User: I'd like to learn what makes an antibody Fv (a paired VH and VL) better against one target, an ArsR family transcriptional regulator from Tistrella. The chain shown may be one domain of it.
Target sequence: MTERDLTDRMDPAAGRRLAILRILIDQDGAANESVIGTNLWALQYRGLASAPDTVRADLDHLRDAGLVRTDWYRGMVMGAEITPRGRLYLRRQVPAVPGVAYPLIGD
Starting Fv, VH then VL: VH: QVQLQQSGAELVRPGTSVKISCKASGYRFANGLTGWVKQRPGHGLEWIGDINPHSGNTNYNEKFKGKATLTADTSSSTAYMQLSSLTSEDSAVYFCATWGVRLDYWGQGTTLTVSS VL: DIQMTQSSSSFSVSLGDRTTITCKASEDISSKVAWFQQKPGNAPRLLISGASRLQTGVPSRFSGSGSGKDYTLSITSLQTEDVATYYCQQEYSPSGTFGGGTKLEIK

Backbone model:
Amino acid sequence: MTERDLTDRMDPAAGRRLAILRILIDQDGAANESVIGTNLWALQYRGLASAPDTVRADLDHLRDAGLVRTDWYRGMVMGAEITPRGRLYLRRQVPAVPGVAYPLIGD
Amino acid sequence: QVQLQQSGAELVRPGTSVKISCKASGYRFANGLTGWVKQRPGHGLEWIGDINPHSGNTNYNEKFKGKATLTADTSSSTAYMQLSSLTSEDSAVYFCATWGVRLDYWGQGTTLTVSS
Amino acid sequence: DIQMTQSSSSFSVSLGDRTTITCKASEDISSKVAWFQQKPGNAPRLLISGASRLQTGVPSRFSGSGSGKDYTLSITSLQTEDVATYYCQQEYSPSGTFGGGTKLEIK
Repeated sequence: MTERDLTDRMDPAAGRRLAILRILIDQDGAANESVIGTNLWALQYRGLASAPDTVRADLDHLRDAGLVRTDWYRGMVMGAEITPRGRLYLRRQVPAVPGVAYPLIGD
Repeated sequence: QVQLQQSGAELVRPGTSVKISCKASGYRFANGLTGWVKQRPGHGLEWIGDINPHSGNTNYNEKFKGKATLTADTSSSTAYMQLSSLTSEDSAVYFCATWGVRLDYWGQGTTLTVSS
Repeated sequence: DIQMTQSSSSFSVSLGDRTTITCKASEDISSKVAWFQQKPGNAPRLLISGASRLQTGVPSRFSGSGSGKDYTLSITSLQTEDVATYYCQQEYSPSGTFGGGTKLEIK
């Protein structure tokens, strides 16, 4: 049983937020909310778990934790960019933060 | 390096349609909005509309609804603007531009001349 | 639509001077303003977003300020390469309305 599986059973938002950081890496460090939602959906975060309001709330959480920066493209779509701290988080080189799952060793 | 390469100049007759292309390279096309701007000689800039290439969702300036149709093809990283029912008022330079994730790059412009 | 008014259509300015260009929105746009520079024969260049955020590669002699409905672009120590037309754009609504432009010329 992975750390993601345990997190999803007790706090599925924490696993989803870690997945957002990985999605940003796959997108060369940055993506808008539509790209993030589509990728979350493909990772089996379905229904409201990949809806725009949920993605926006997750990005706010990650921004407040210093793991991403966010902005609005012409007032219409939210975008995010992973920070240097966010990259270190994925390597387990900064402490775990509340509400974001901590990656497994070797991930 | 980010580049937006627009199709070449067009000389067309009134009442026809034209399709201007904007090919993106140097970034993930789906990560930014692609917008279109009209500039008439001696006039300012007019925002026509934009498209989210990932979702296909569009927003139009009300002034250009029915005139402009925006589409995008993510497989070719190309945005398109079709202008219909052309009149001399449509003669202008048209720019595409990308917005989002700190990208604000513009194409070189496409000159459209509508003459009888 | 939100209207953006640049009250001066042109200025004649001396090299080295400080100049300001103003832009007034028809409603409160919460600092969602971009400023562009355009030289003849070229596409516009983004200088400032969010009313005051200077874009990478733009000289620090450019700055923006304002809130509510009233916004300014300032250029200190004017250089010859700053001769251009400057446009504001509201980033608050999808229509993305531009101001009419302000042309700077050298005396």
How does the starting design sit?

Reply: Residues are numbered sequentially along each chain. Everything here, structures and outcomes alike, comes from a structural model: plausible, but not tested by experiment.

In the modelled complex, VH does most of the work. In its first loop, the side chain of Arg28 forms a salt bridge with the target's Asp28 and hydrogen-bonds to the backbone of the target's Asp26. Asn31 bonds to the backbone of the target's Ala30, and Leu33 rests against the target's Tyr73 and Val77. In the second loop, Asn52 and His54 bond to the target's Ser34, and His54 also reaches Thr38. In the third, Val101 lies on the target's Ala30 and Ala31, while Arg102 pairs with Glu81. VL adds a salt bridge from Arg53 to the target's Asp71, and contacts near Gly75 and Met76. This design is the first reference.

User: The first trial puts glutamate in place of VH Asp50 and glutamate in place of VL Lys32. Asp50 only grazes the target's Met76, and Lys32 only grazes Trp72. Does this pair of edits cost us anything in binding to the target?

Reply: Yes, a large loss of binding is predicted, so the reference is unchanged. The model can't place either glutamate with confidence, which leaves no new contacts to read. The old contacts were so slight that losing them doesn't explain the size of the drop, and the trial can't say which edit matters more.

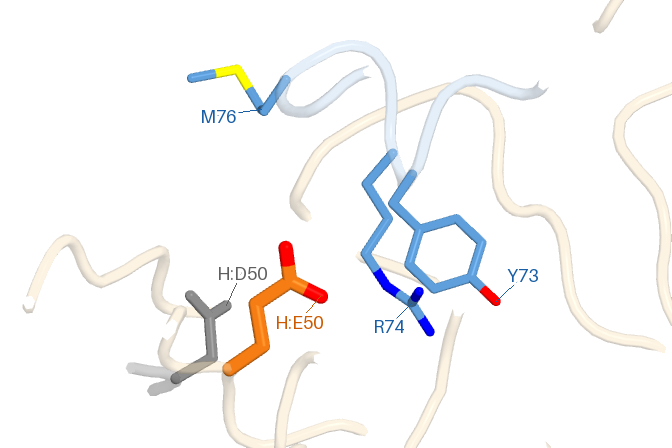
Glutamate in place of VH Asp50, with the old side chain in gray, the new one in orange and the target's Tyr73, Arg74 and Met76 in blue. Dashes in these pictures mark polar contacts in a single prediction; the text goes by what most predictions agree on, which may be fewer bonds.

User: Next, tyrosine in place of VH Asp50, together with aspartate in place of VH Gly100. In the reference, Asp50 grazes the target's Met76 and Gly100 grazes Tyr73. Might this variant be expected to bind the target more poorly?

Reply: No; it should bind much better, and both edits enter the reference. Tyr50 now lies against the target's Tyr73, Arg74, Met76 and Val77, while Asp100 only brushes Ala30. Nearby, the backbone of VH Val101 gains a hydrogen bond to the target's Arg69, and VH Arg102 gains one to the backbone of Asp28, though VH Ala30 loses its backbone bond to Asn32. A likely reason is that the aromatic ring covers far more of this surface than the short acid did, but the two edits came together, so neither can take sole credit.

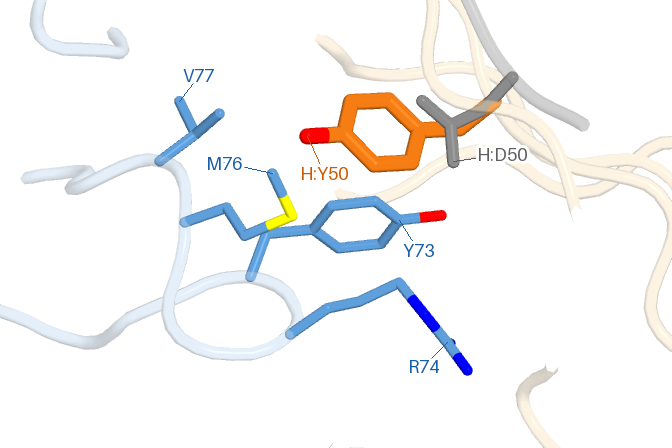
Tyrosine in place of VH Asp50, shown with the target's Tyr73, Arg74, Met76 and Val77.

User: Now a VL framework position: asparagine in place of Ser49, which lightly touches the target's Asp71. Say whether this edit raises binding.

Reply: It doesn't; the model expects much weaker binding, and the reference stands. The asparagine has no dependable position in the prediction. Since this edit was made alone, the drop belongs to it. Asparagine is bulkier than serine, so a shortage of room beside Asp71 is a possible cause.

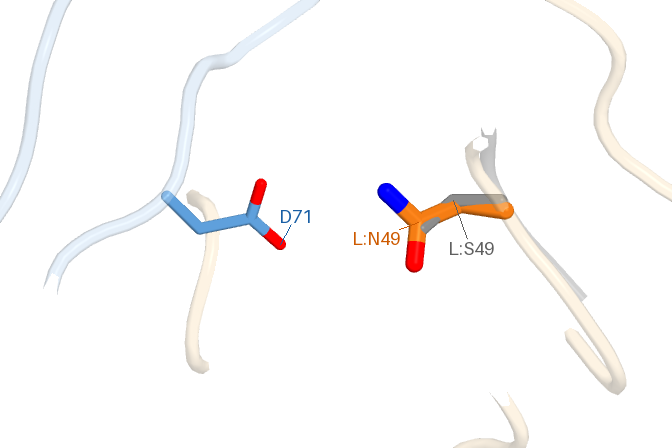
Asparagine in place of VL Ser49, laid onto the earlier design's pose, with the target's Asp71.

User: Back to the first VH loop, with histidine in place of Arg28 and phenylalanine in place of Asn31. Arg28 holds the target's Asp26 and Asp28 and lies on Gln27. Asn31 bonds to the target's Gln27, Ala30 and Asn32 and rests on Ala31. Categorise the pair: affinity-enhancing, affinity-reducing, or affinity-neutral.

Reply: Affinity-reducing, by a large predicted margin; neither edit is kept. The model offers no trustworthy placement for the new side chains. The likely problem is lost polarity and charge: histidine is a weaker positive partner for an acidic patch, and phenylalanine's side chain can't hydrogen-bond as asparagine's does. How the damage divides between them is unknown.

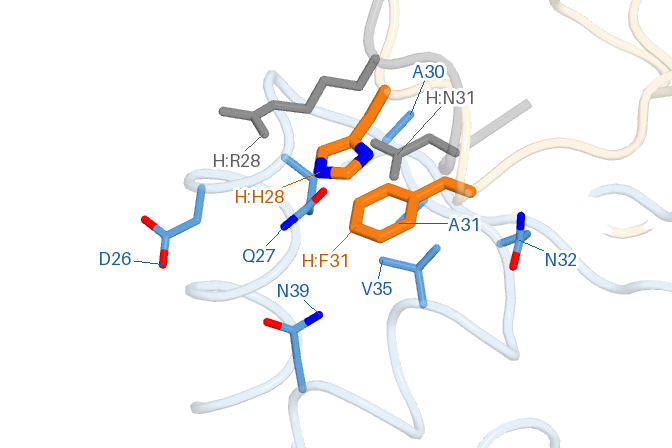
Histidine in place of VH Arg28 and phenylalanine in place of VH Asn31, laid onto the earlier design's pose, with the target's Asp26, Gln27, Ala30, Ala31, Asn32, Val35 and Asn39.

User: The next trial has threonine in place of VH Ala30 and glutamine in place of VL Glu91. Ala30 has slight contact with the target's Asn32 and Val35, and Glu91 has slight contact with Arg74. I would like to ask, if you don't mind, whether this pair is bad news for the binding of the binder.

Reply: Yes, it's bad news: binding is predicted to fall sharply, and the reference carries on as before. Neither new residue is placed reliably. The contacts at stake were minor, so they don't account for so large a drop, and the two edits can't be separated.

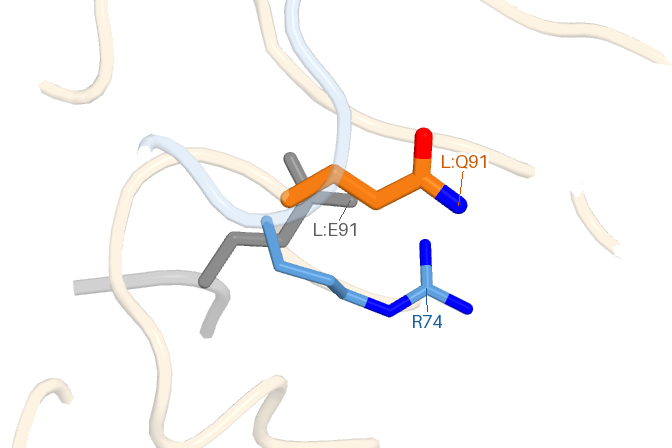
Glutamine in place of VL Glu91, shown with the target's Arg74.

User: Now histidine in place of VH Arg28 again, this time with tryptophan in place of VH Tyr50. Arg28 still holds the target's Asp26 and Asp28, and Tyr50 covers Tyr73, Arg74, Met76 and Val77. i'm worried this might wreck binding. should i be?

Reply: Yes, binding is predicted to worsen greatly, so Arg28 and Tyr50 both stay. The model has no firm pose for either replacement. Weakening the positive charge opposite the target's Asp28 may contribute, and tryptophan is larger than tyrosine, but the trial doesn't isolate either effect.

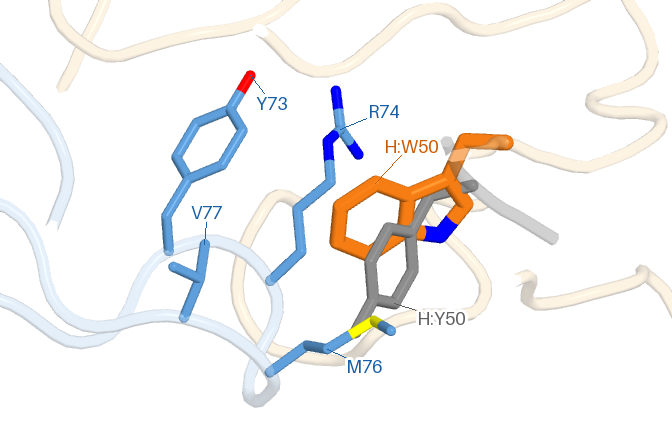
Tryptophan in place of VH Tyr50, shown with the target's Tyr73, Arg74, Met76 and Val77.

User: Next, serine in place of VH His54 and isoleucine in place of VL Gly96. His54 bonds to the target's Ser34 and Thr38 and also lies on Val35. Gly96 just reaches Arg74. Does this pair cost us anything in binding to the target?

Reply: Yes, a large loss is predicted, and the reference is untouched. The new contacts can't be read with any confidence. Serine is polar but much smaller than histidine, so it probably can't span both Ser34 and Thr38. The isoleucine may add harm of its own; this trial can't tell.

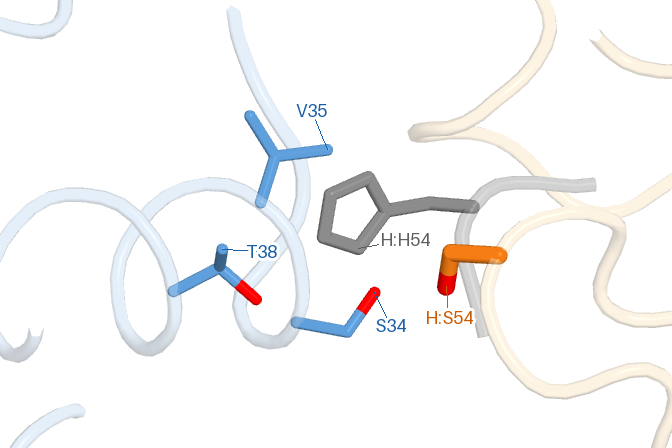
Serine in place of VH His54, laid onto the earlier design's pose, with the target's Ser34, Val35 and Thr38.

User: What about lysine in place of VL Ser93, which has no lasting contact with the target? Might this variant be expected to bind more poorly?

Reply: Yes, much poorer binding is expected, and Ser93 stays. The lysine isn't placed with confidence either. This edit stands alone, so the predicted harm is its own, yet the contacts don't explain it. A residue that touches nothing is not automatically free to change.

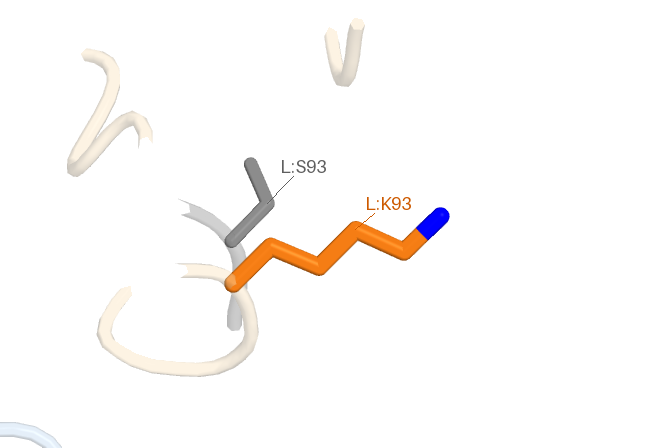
Lysine in place of VL Ser93, laid onto the earlier design's pose, with no target residue close enough to be drawn.

User: Then methionine in place of VH Tyr50 and phenylalanine in place of VL Gln89. Tyr50 covers the target's Tyr73, Arg74, Met76 and Val77; Gln89 grazes Arg74. Say whether this pair raises binding.

Reply: It doesn't; the prediction is a steep fall, and the reference keeps both old residues. No reliable contacts can be given for the new ones. Methionine is greasy but lacks an aromatic ring, which may matter here, though the phenylalanine could equally be at fault.

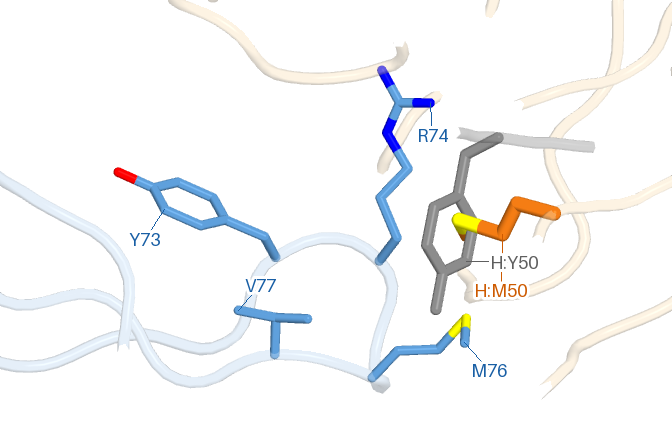
Methionine in place of VH Tyr50, shown with the target's Tyr73, Arg74, Met76 and Val77.

User: Now aspartate in place of VH Ser55, alone. Ser55 lightly touches the target's Ser34. Categorise this edit: affinity-enhancing, affinity-reducing, or affinity-neutral.

Reply: Affinity-enhancing, by a plain predicted margin, and Asp55 joins Tyr50 and Asp100 in the reference. The contacts don't show why. Asp55 touches Ser34 as lightly as serine did, and VH Asn31 even loses its bonds to the backbone of the target's Gln27 and Ala30, along with its contact on Ala31.

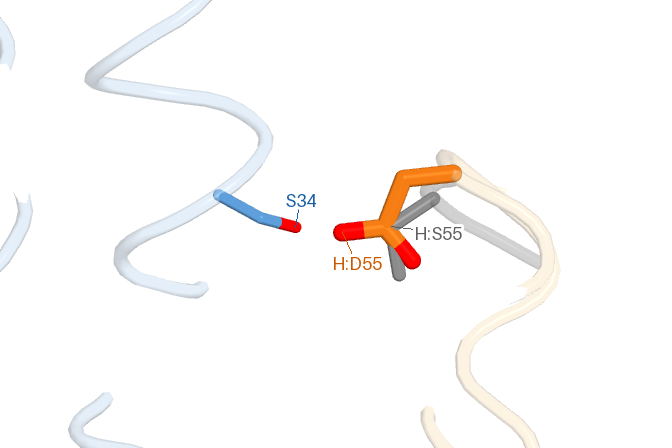
Aspartate in place of VH Ser55, shown with the target's Ser34.

User: Next, aspartate in place of VH Tyr50, with threonine in place of VL Glu91. In the current reference, Tyr50 lies on the target's Tyr73, Met76 and Val77, and Glu91 rests on Arg74. I would like to ask, if you don't mind, whether this is bad news for binding.

Reply: Yes, it's bad news: a large drop is predicted, and neither edit is kept. Here the contacts can be read. Asp50 forms a salt bridge with the target's Arg74 and still meets Tyr73, but gives up Met76 and Val77. Thr91 stays on Arg74 and adds a backbone bond to Gly75, while VL Gln89 loses its bond to Arg74. The new salt bridge apparently doesn't repay the lost nonpolar cover, although the paired edits leave some doubt.

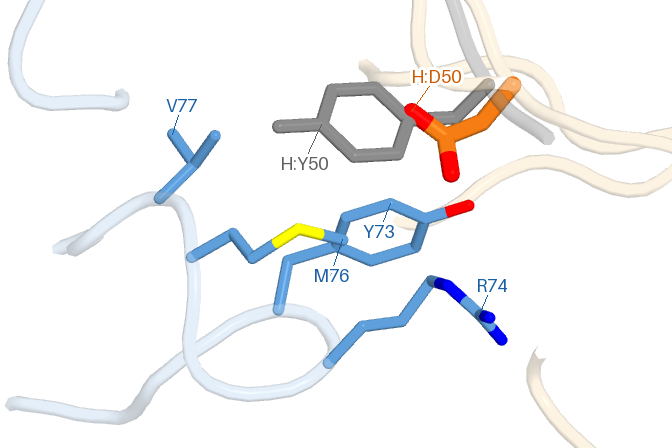
Aspartate in place of VH Tyr50, shown with the target's Tyr73, Arg74, Met76 and Val77.

User: The same position alone, then: arginine in place of VH Tyr50, which covers the target's Tyr73, Met76 and Val77. i'm worried this might wreck binding. should i be?

Reply: Yes, binding is predicted to worsen greatly, and Tyr50 remains. The arginine finds no settled place in the model. With no second edit to share the blame, the likely reason is charge: it brings a positive group close to the target's own Arg74.

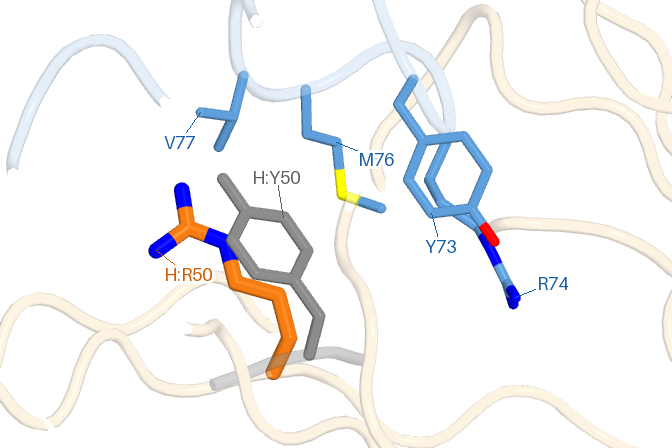
Arginine in place of VH Tyr50, shown with the target's Tyr73, Arg74, Met76 and Val77.

User: Now phenylalanine in place of VH Asn31 and valine in place of VL Pro94. Asn31 bonds to the target's Gln27 and Asn32 and lies on Val35, while Pro94 has no steady contact. Does this pair cost us anything in binding to the target?

Reply: Yes, a large predicted loss, and the reference holds. Neither new side chain is modelled with confidence. Phenylalanine again removes a side chain able to bond to Gln27, which probably hurts, but the valine's share is unknown.

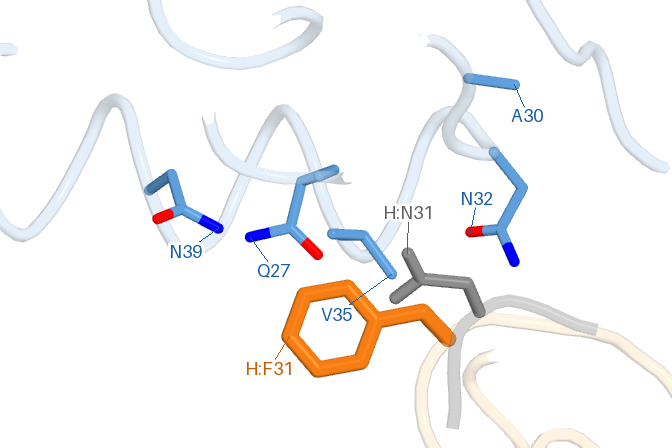
Phenylalanine in place of VH Asn31, laid onto the earlier design's pose, with the target's Gln27, Ala30, Asn32, Val35 and Asn39.

User: Next, phenylalanine in place of VH Leu33 and arginine in place of VH Val101. Leu33 lies on the target's Tyr73 and Val77. Val101 sits on Asp71, Gly79, Ala80 and Glu81, and its backbone bonds to Arg69. Might this variant be expected to bind more poorly?

Reply: Yes, far poorer binding is expected, so both edits are dropped. The whole binder shifts in the model. Phe33 keeps only Val77, Arg101 merely skims Tyr73, and VH Arg28 loses its salt bridge with the target's Asp28. Two larger side chains in a close-packed area may have forced the move, but which one did so isn't resolved.

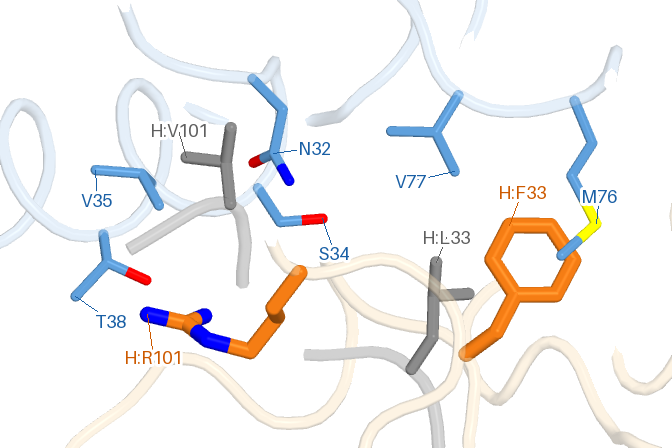
Phenylalanine in place of VH Leu33 and arginine in place of VH Val101, with the old binder laid onto the new pose and the target's Asn32, Ser34, Val35, Thr38, Met76 and Val77.

User: Now glutamine in place of VH Arg28 and leucine in place of VH Tyr50. Arg28 pairs with the target's Asp28 and bonds to Gln27; Tyr50 covers Tyr73, Met76 and Val77. Say whether this pair raises binding.

Reply: It doesn't; it is predicted to lower binding greatly, and the reference stays put. The model commits to no position for either residue. Glutamine is polar but uncharged, so it can't replace the salt bridge to Asp28. Leucine, like methionine, is nonpolar without a ring, but its separate effect is untested.

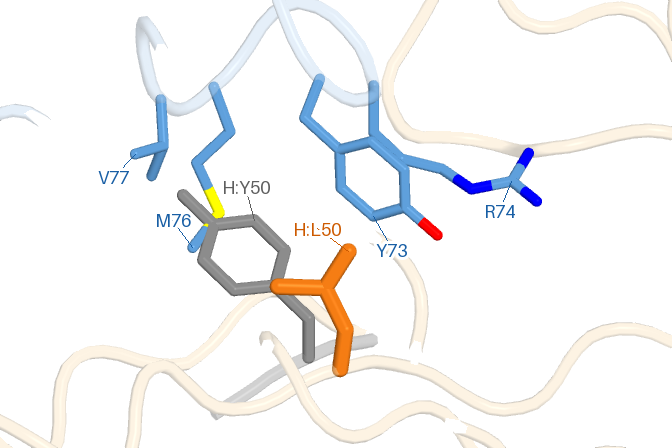
Leucine in place of VH Tyr50, shown with the target's Tyr73, Arg74, Met76 and Val77.

User: Then methionine in place of VH Leu33 and lysine in place of VH Arg102. Leu33 lies on the target's Tyr73 and Val77. Arg102 bonds to the backbone of Asp28 and lies on Ala30 and Glu81. Categorise the pair: affinity-enhancing, affinity-reducing, or affinity-neutral.

Reply: Affinity-reducing, again by a large predicted margin; neither is adopted. The pose shifts. Met33 keeps Val77 but not Tyr73, and Lys102 has no steady contact at all. VH Trp99 gains Arg74 and Val77, yet VH Arg28 loses its salt bridge and Tyr50 leaves Tyr73. Lysine keeps the positive charge, so charge alone seems not to be enough at 102, though Met33 may share the blame.

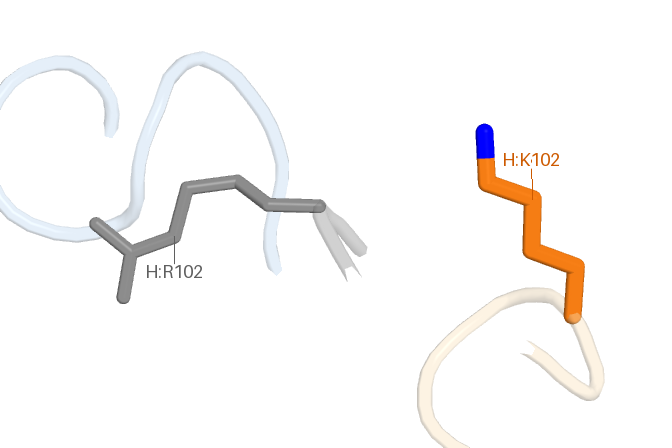
Lysine in place of VH Arg102, with the old binder laid onto the new pose and no target residue close enough to be drawn.

User: Now arginine in place of VH Leu103, with threonine in place of VL Glu91. Leu103 has no steady contact with the target, and Glu91 rests on Arg74. I would like to ask, if you don't mind, whether this pair is bad news for binding.

Reply: No, it's good news: a plain predicted gain, and both edits enter the reference. Arg103 still touches nothing steadily, and Thr91 still rests on Arg74. VH Val101 gains the target's Ala31, while VH Arg102 loses Ala30. These small exchanges don't explain the gain, and it can't be assigned to either edit.

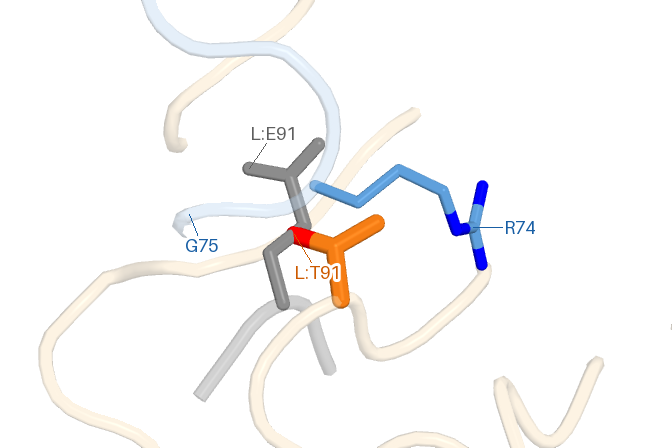
Threonine in place of VL Glu91, shown with the target's Arg74 and Gly75.

User: So which design comes out on top, and what should I take from all this?

Reply: The best is the current reference, predicted to bind far better than the start. It carries Tyr50, Asp55, Asp100 and Arg103 in VH, and Thr91 in VL.
Final Fv, VH then VL: VH: QVQLQQSGAELVRPGTSVKISCKASGYRFANGLTGWVKQRPGHGLEWIGYINPHDGNTNYNEKFKGKATLTADTSSSTAYMQLSSLTSEDSAVYFCATWDVRRDYWGQGTTLTVSS VL: DIQMTQSSSSFSVSLGDRTTITCKASEDISSKVAWFQQKPGNAPRLLISGASRLQTGVPSRFSGSGSGKDYTLSITSLQTEDVATYYCQQTYSPSGTFGGGTKLEIK

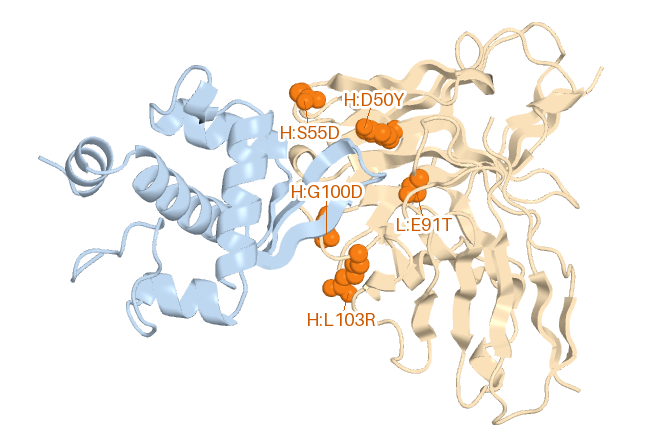
The whole final complex, with the target in pale blue, the binder in pale orange and the side chains that differ from the start as orange spheres.

User: And what does this target want from a binder?

Reply: The predictions favor a VH-led interface with a distinct chemistry in each area. Facing the target's Asp26 and Asp28, they favor a full positive charge: Arg28 outdid histidine and glutamine, though always with a second edit present. Beside it, Asn31 suits the polar Gln27 and Asn32, and both trials with phenylalanine there fared badly.

Over Tyr73, Met76 and Val77, tyrosine at VH 50 is the clearest preference. Every trial that replaced it did much worse, but only arginine was tested alone, so avoiding added positive charge near Arg74 is the firmest part of that lesson. Leu33 and Val101 look best left as compact nonpolar residues. His54 serves Ser34 and Thr38, and Arg102 serves Asp28 and Glu81; the trials that replaced them also lost, with partners that blur the cause.

On VL, keep Ser49 small beside Asp71 and don't put lysine at 93; both of those edits were tested alone. Arg53, which pairs with Asp71, was never varied, so its value is only inferred from its contact. Finally, Asp55 helped by itself, and Arg103 with Thr91 helped as a pair, without contacts that say why. Treat those as predicted gains to keep, not as rules to extend.